Biochemist: The target is a YbjN domain-containing protein from Vogesella: MKQHLLAALAGFALLAPLAQAADTLVDAGNPKALYELARGFGSAELGTSEKGNPKIKGRMEGMGYTIFFLQCENGKKCRDVQFSAGWEGYDINQAQINDWNRRKNYSKAYLDEVNDPILEMDVVMNPGISTAAFERAFNLWKLALKDFRKQVLKVED

The starting binder is a nanobody, numbered sequentially along its chain: QVQLQESGGGLVQPGGSLRLSCAASGSSYRINRMGWYRQAPGKQREQVATITSGGSTKYADSVKGRFTISRDNAKNTVYLQMNSLKPEDTAVYYCNAKVSEGNNILGSSWGQGTQVTVSS

Co-folded model of the target and the binder:
Amino acid sequence: MKQHLLAALAGFALLAPLAQAADTLVDAGNPKALYELARGFGSAELGTSEKGNPKIKGRMEGMGYTIFFLQCENGKKCRDVQFSAGWEGYDINQAQINDWNRRKNYSKAYLDEVNDPILEMDVVMNPGISTAAFERAFNLWKLALKDFRKQVLKVED
Amino acid sequence: QVQLQESGGGLVQPGGSLRLSCAASGSSYRINRMGWYRQAPGKQREQVATITSGGSTKYADSVKGRFTISRDNAKNTVYLQMNSLKPEDTAVYYCNAKVSEGNNILGSSWGQGTQVTVSS
Repeated sequence: MKQHLLAALAGFALLAPLAQAADTLVDAGNPKALYELARGFGSAELGTSEKGNPKIKGRMEGMGYTIFFLQCENGKKCRDVQFSAGWEGYDINQAQINDWNRRKNYSKAYLDEVNDPILEMDVVMNPGISTAAFERAFNLWKLALKDFRKQVLKVED
Repeated sequence: QVQLQESGGGLVQPGGSLRLSCAASGSSYRINRMGWYRQAPGKQREQVATITSGGSTKYADSVKGRFTISRDNAKNTVYLQMNSLKPEDTAVYYCNAKVSEGNNILGSSWGQGTQVTVSS
């Protein structure tokens, strides 16, 4: 605990990655790097979509989500990513979806063809963003998941 | 990935009956919701009937009392018994299955569709 105040500065040898993370760039062309970051927020699995693009299946806050890789060239050199989650068994209408989209930043919601709610958040990454910026995107996604569950799906906790 | 195999469509006279079947395979996760949807030419795809693994059902108002959805969980197969068929029921009928953990969707799949034509 008292070592940890010195660790804020001398623990930049241990915490130096956090200060240096602001200088390190990540992009969607390196799915493994993004997968390793996702593992810091919960379990994650790196895989491939039906189109042959990378994807990451993750869990955070007891909820599953997927990171889709966008604007790829034959499954490589992807430019951006999209966080996505969906739920079934709720009776959600268009007015609730529109209310969410009017009040919330960063994410969008819609009902799919079978009227299940979908929550998405795109992250523009090309030609690279800081690791810290991408970690912020994970934190924004976590908040969006929690808020959607509570405010739209009406599930407490 | 869940694969869906539909069968049972065809041509039938008004007032007749058909039974559609849709078998799901290829998933290690529980298939929670299965259902039937239909699309007539020039129209949007619409829900016809859904059923959960626990047996809870939902029907479109236009088919209530005429159509019955049922499910065999051991075979991962859903059925749609269609009675008192009308020309308005003419459409391609699609099966959908949702693979979920609790209410959190892990995946969704569509069948290729089966044609139902109700004509004199």

Structural biologist: Every structure and binding effect here is computed rather than measured.

Biochemist: The binder's Asn104, in CDR3, rests against target Gly64 and hydrogen-bonds to the backbone of Gly64 and Gly86. Is p.Asn104Gln likely to make the binder stickier?

Structural biologist: Yes, it is predicted to be stickier, and the mutation is kept. Gln104 retains the Gly64 contacts, gives up the Gly86 bond, and lies against target Met63 and Trp87, probably thanks to its longer reach. Binder Tyr29 also gains a hydrogen bond to target Lys57, and binder Trp110 meets target Glu113.

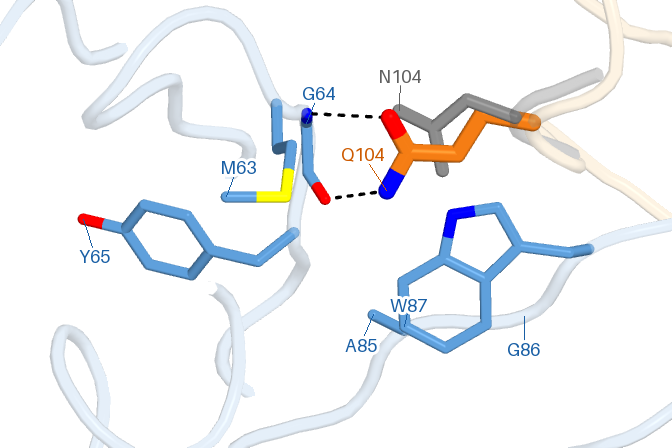
The p.Asn104Gln site, with the old side chain gray, the new one orange, and target residues including Met63, Gly64 and Trp87 blue. In every panel, a dashed line is a polar contact in that particular model; only those that persist from model to model count as bonds in the text.

Biochemist: Asn96 in CDR3 only grazes target Val114. Could p.Asn96Tyr give a tighter hold?

Structural biologist: No, the predicted hold is looser, so Asn96 stays. The tyrosine settles against Val114, and binder Tyr37 reaches target Glu113, but binder Trp110 loses touch with both target residues. The new ring seems to compete for a patch already covered.

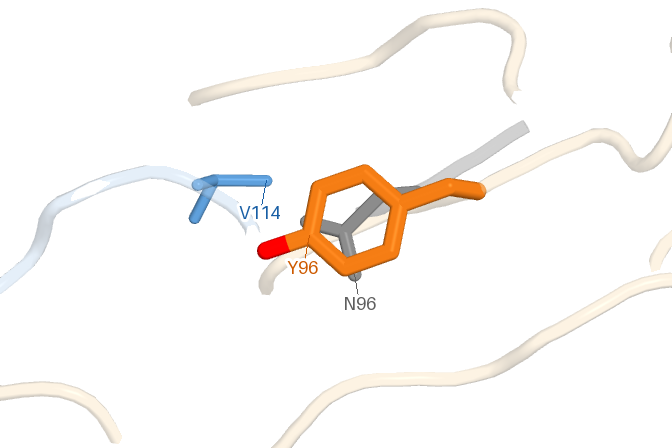
The p.Asn96Tyr site with target Val114.

Biochemist: Lys98 in CDR3 forms salt bridges with target Asp112 and Asp116. What does p.Lys98Glu do to the strength of the complex?

Structural biologist: It greatly weakens the modelled complex. No reliable binding pose emerges, plausibly because a negative charge now faces the carboxylates that the lysine attracted.

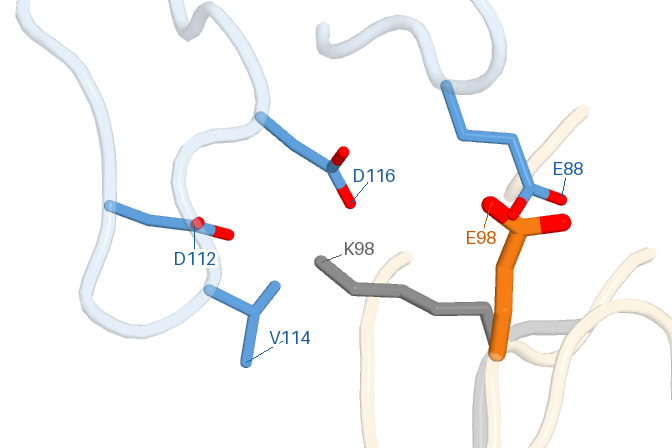
The p.Lys98Glu variant laid onto the earlier design's pose, near target Asp112 and Asp116.

Biochemist: Arg33 in CDR1 leans on target Glu88 and forms salt bridges with it and Asp116. What does p.Arg33Tyr do to affinity?

Structural biologist: It lowers predicted affinity sharply. The binder cannot be placed with confidence, but a neutral ring is presumably a poor substitute for a positive charge between these acids.

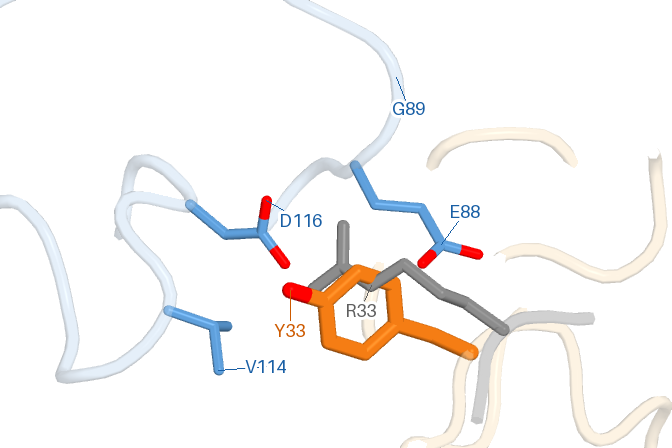
The p.Arg33Tyr site with target Glu88 and Asp116.

Biochemist: Asn103 in CDR3 makes a backbone-to-backbone hydrogen bond with target Glu88 and sits against Tyr90. Which binds more strongly, p.Asn103Trp or the best design so far?

Structural biologist: The best design so far, by a wide predicted margin. The variant has no trustworthy pose to inspect. Perhaps the indole is too bulky to fit beside Tyr90 while the backbones stay paired.

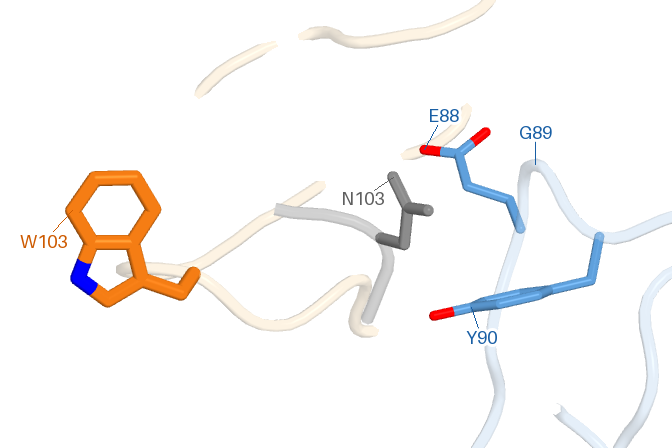
The p.Asn103Trp variant laid onto the earlier design's pose, beside target Glu88, Gly89 and Tyr90.

Biochemist: Asn32 in CDR1 touches target Glu88 and hydrogen-bonds to it. True or false: p.Asn32Gln would cost some binding.

Structural biologist: True, a large loss is predicted, and the binding geometry becomes uncertain. Glutamine offers the same amide on a longer stalk, which suggests that reach matters here.

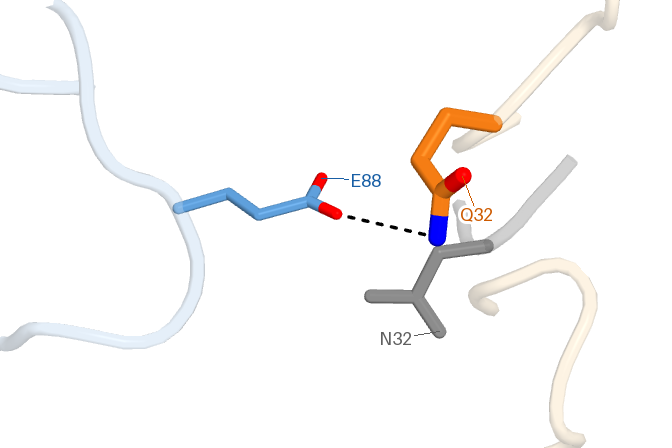
The p.Asn32Gln site with target Glu88.

Biochemist: Back to binder Asn103, next to target Glu88 and Tyr90. Is p.Asn103Asp likely to make the binder stickier?

Structural biologist: Yes, that is the prediction, and Asp103 joins Gln104 in the best design so far. It preserves the backbone bond and the Tyr90 packing and adds a hydrogen bond to Tyr90, although binder Gln104 slips off target Met63. A carboxylate of nearly the same size as the amide is a good acceptor for a tyrosine hydroxyl, which may explain the gain.

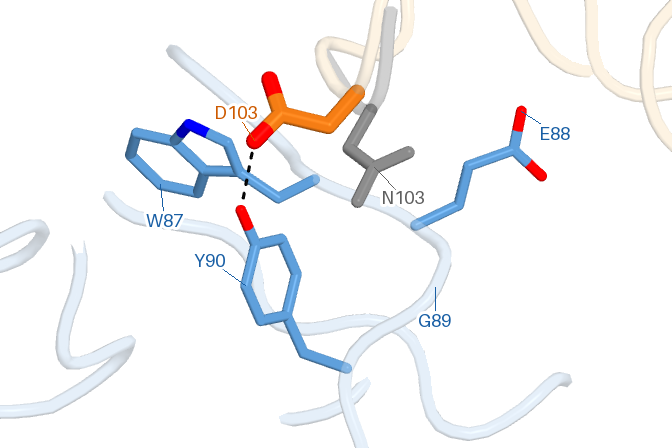
The p.Asn103Asp site with target Glu88 and Tyr90.

Biochemist: The binder's Lys58, in CDR2, has no consistent contact with the target. Could p.Lys58Trp tighten the hold?

Structural biologist: No, the computed hold is much looser. Tryptophan finds no lasting partner either. Binder Gln1 stops packing against target Glu50, and binder Trp110 loses a hydrogen bond to target Glu113, but these indirect changes do not readily explain so large a drop.

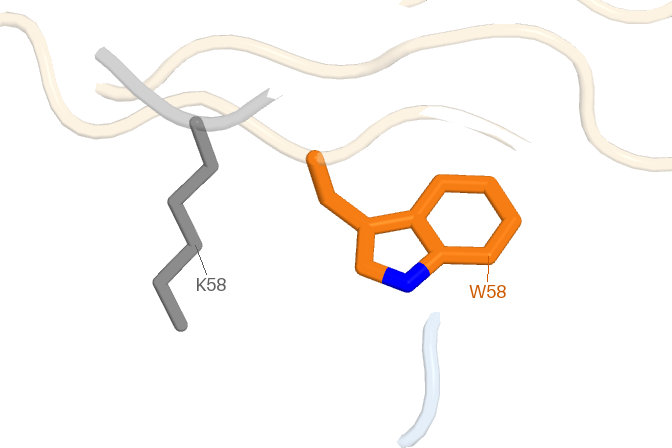
The p.Lys58Trp site, with no target residue near enough to draw.

Biochemist: With Asp103 in place, binder Arg33 still bridges target Glu88 and Asp116. What does p.Arg33Tyr do to the complex in this background?

Structural biologist: It again weakens it greatly in the prediction. Tyr33 makes no stable contact. The binder also loses the Glu101 salt bridge to target Arg59, the Ile105 packing against target Glu88, and the Trp110 bond to target Glu113, while its Gln104 regains target Met63. The arginine may help seat the wider interface.

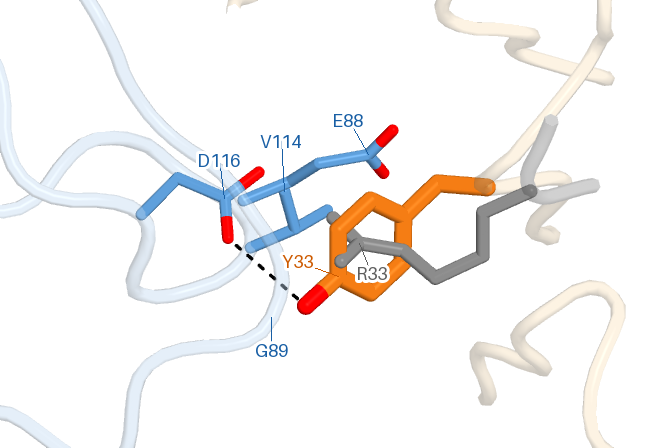
The p.Arg33Tyr site with target Glu88, Gly89, Val114 and Asp116.

Biochemist: Ser100 in CDR3 hydrogen-bonds to target Glu88. How does p.Ser100His affect affinity?

Structural biologist: Predicted affinity falls steeply. His100 also hydrogen-bonds to Glu88, so the contacts leave this unexplained. The ring may be harder to accommodate than a small hydroxyl.

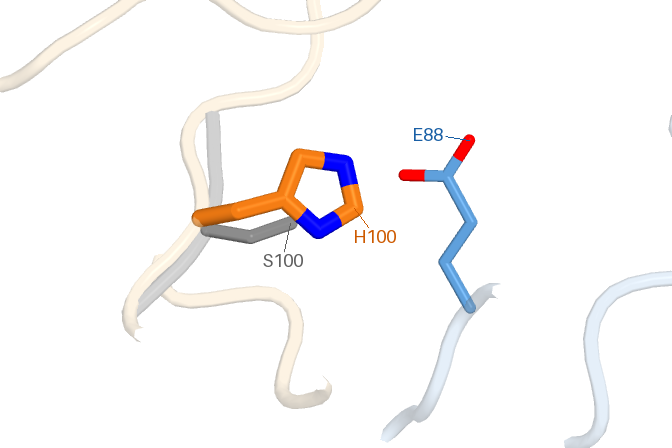
The p.Ser100His site with target Glu88.

Biochemist: Binder Gln104 bonds to the backbone of target Gly64 and nestles against Gly64 and Trp87. How does p.Gln104His rank against the best design so far?

Structural biologist: The best design so far is expected to bind more strongly. His104 leaves Trp87, lying against target Lys57, Gly64 and Tyr65 and bonding to the backbone of Gly58 and Tyr65. Target Arg59 switches from binder Glu101 to Asp103, and binder Lys98 packs against target Asp116. Meanwhile target Glu88 loses its salt bridge with binder Arg33 and its bond with Ser100, which probably outweighs the gains.

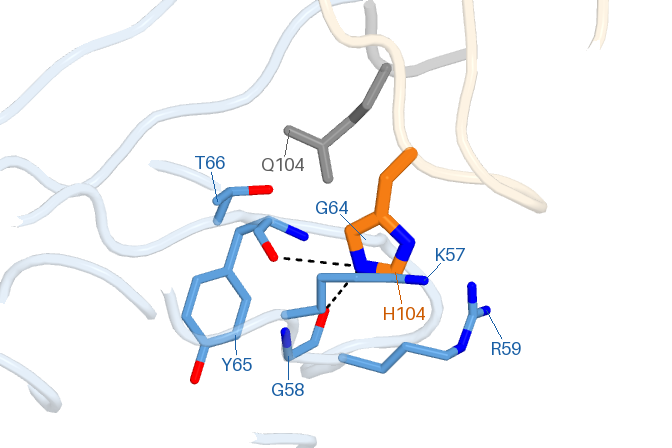
The p.Gln104His site, with the old binder laid onto the new pose, near target Lys57, Gly58, Gly64 and Tyr65.

Biochemist: Take binder Ser100 again, bonded to target Glu88. True or false: p.Ser100Tyr would cost binding.

Structural biologist: True, the predicted loss is large, with no dependable pose. Tyrosine and histidine can both donate hydrogen bonds, so their shared bulk is the likelier problem.

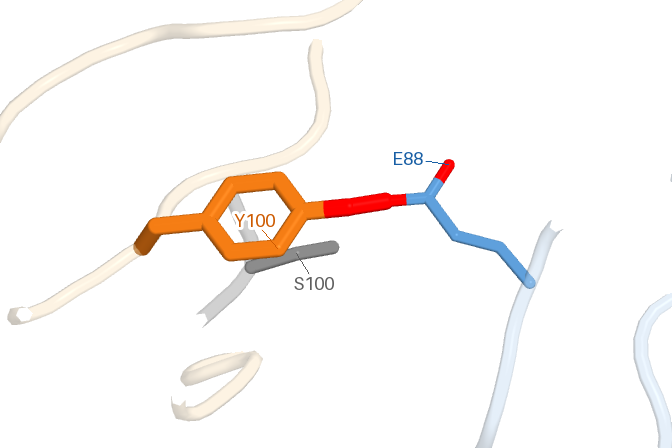
The p.Ser100Tyr site with target Glu88.

Biochemist: Binder Asp103 pairs with the backbone of target Glu88, and both touches and hydrogen-bonds to Tyr90. Is p.Asp103His likely to be stickier?

Structural biologist: No, predicted binding is about unchanged, so Asp103 stays. Histidine keeps the backbone pairing and Tyr90 packing, trades the Tyr90 hydrogen bond for one to the Glu88 backbone, and touches target Gly89. Binder Arg33 and Ser100 also close against Glu88. These exchanges seem to balance, so a negative charge looks dispensable here.

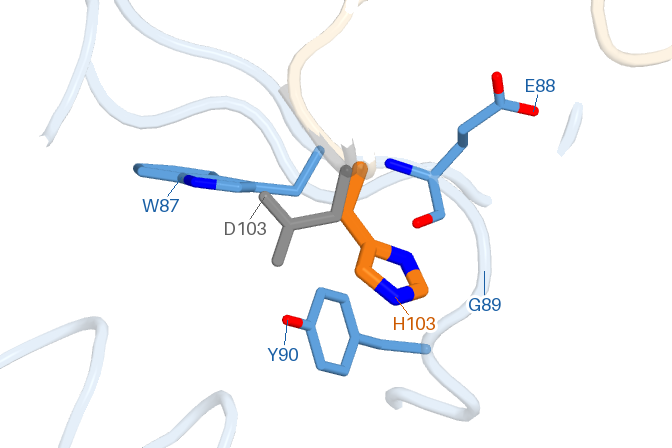
The p.Asp103His site with target Glu88, Gly89 and Tyr90.

Biochemist: Binder Asn32 still lies against target Glu88 and hydrogen-bonds to it. Could p.Asn32Asp give a tighter hold?

Structural biologist: No, a far looser one is predicted. Asp32 has no persistent target contact, and binder Trp110 loses its bond to target Glu113. Replacing a hydrogen-bond donor with a negative charge probably repels Glu88.

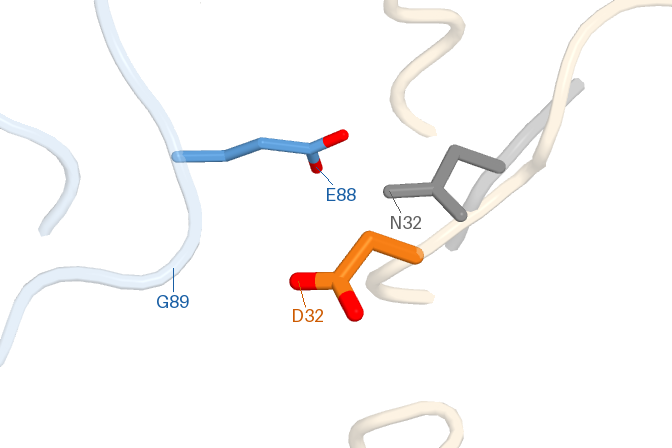
The p.Asn32Asp site with target Glu88 and Gly89.

Biochemist: Binder Arg33 pairs with target Glu88 and Asp116. What does p.Arg33Lys do to the strength of the complex?

Structural biologist: The modelled complex is much weaker. Lysine keeps the Asp116 salt bridge but misses Glu88. Charge alone appears insufficient, and arginine's broad guanidinium group may be needed to span these acids.

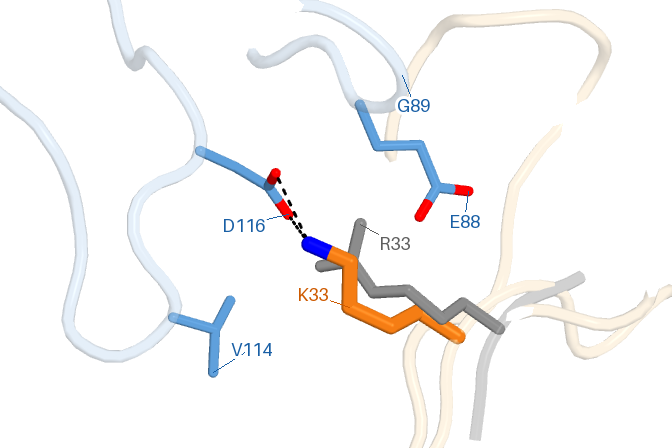
The p.Arg33Lys site with target Glu88 and Asp116.

Biochemist: Binder Lys98 bridges target Asp112 and Asp116. What does p.Lys98Arg do to affinity?

Structural biologist: It raises predicted affinity, and the mutation is kept. Arg98 maintains those salt bridges and also presses against target Glu88, as binder Ser100 now does. Binder Ile105 leaves Glu88, and binder Glu101 loses its bridge to target Arg59. The larger cationic group probably fills this acidic patch better.

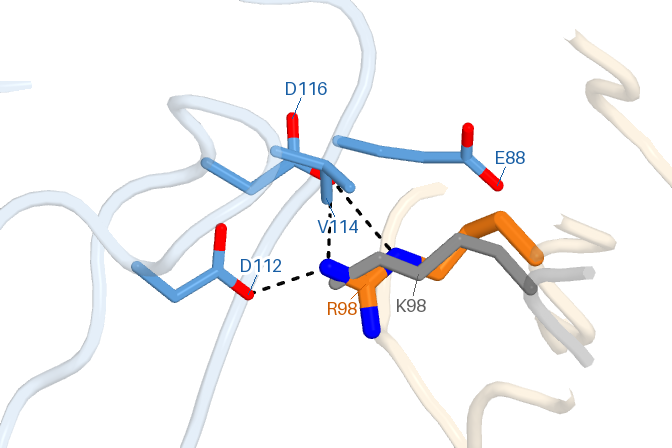
The p.Lys98Arg site with target Glu88, Asp112 and Asp116.

Biochemist: Which design is best overall?

Structural biologist: The one carrying p.Lys98Arg/p.Asn103Asp/p.Asn104Gln. Its interface is confidently modelled, and it is predicted to bind far better than the starting design. Its sequence is: QVQLQESGGGLVQPGGSLRLSCAASGSSYRINRMGWYRQAPGKQREQVATITSGGSTKYADSVKGRFTISRDNAKNTVYLQMNSLKPEDTAVYYCNARVSEGDQILGSSWGQGTQVTVSS

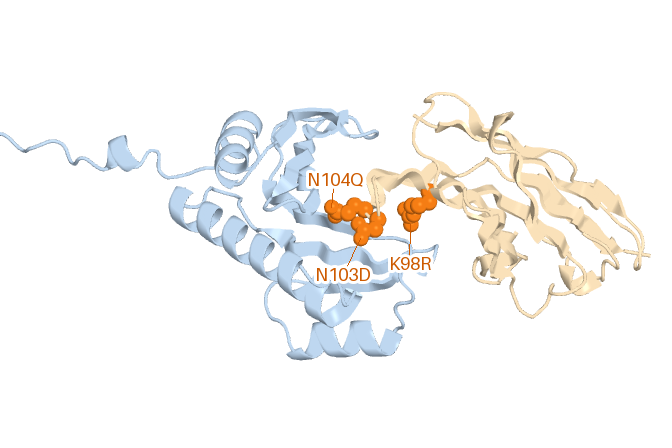
The whole final complex, with the target pale blue, the binder pale orange, and side chains that differ from the start as orange spheres.

Biochemist: So what does this target want from a binder?

Structural biologist: The predictions favor positive charges and well-fitted hydrogen-bond donors around the target's acidic Glu88, Asp112 and Asp116. On the binder, that means arginine at 33 and 98, asparagine at 32 and a small serine at 100.

They also favor a CDR3 whose backbone pairs with target Glu88 and Gly86 through binder positions 103 and 105. Aspartate or histidine suits 103, beside target Tyr90, and glutamine suits 104, where it joins Ile105 against target Trp87. The binder's framework contributes contacts too, though no variant tests them directly: Tyr37 and Trp110 cover target Val114, and Gln1 meets target Glu50.

The predictions argue against acids at binder positions 32 and 98, rings at 100, tyrosine at 33 or 96, tryptophan at 103 and histidine at 104. Even conservative swaps, glutamine at 32 or lysine at 33, fare badly. Lysine is also preferred to tryptophan at 58, and in the final model it forms a salt bridge with target Asp91. Above all, the predictions favor matching both charge and side-chain length around target Glu88.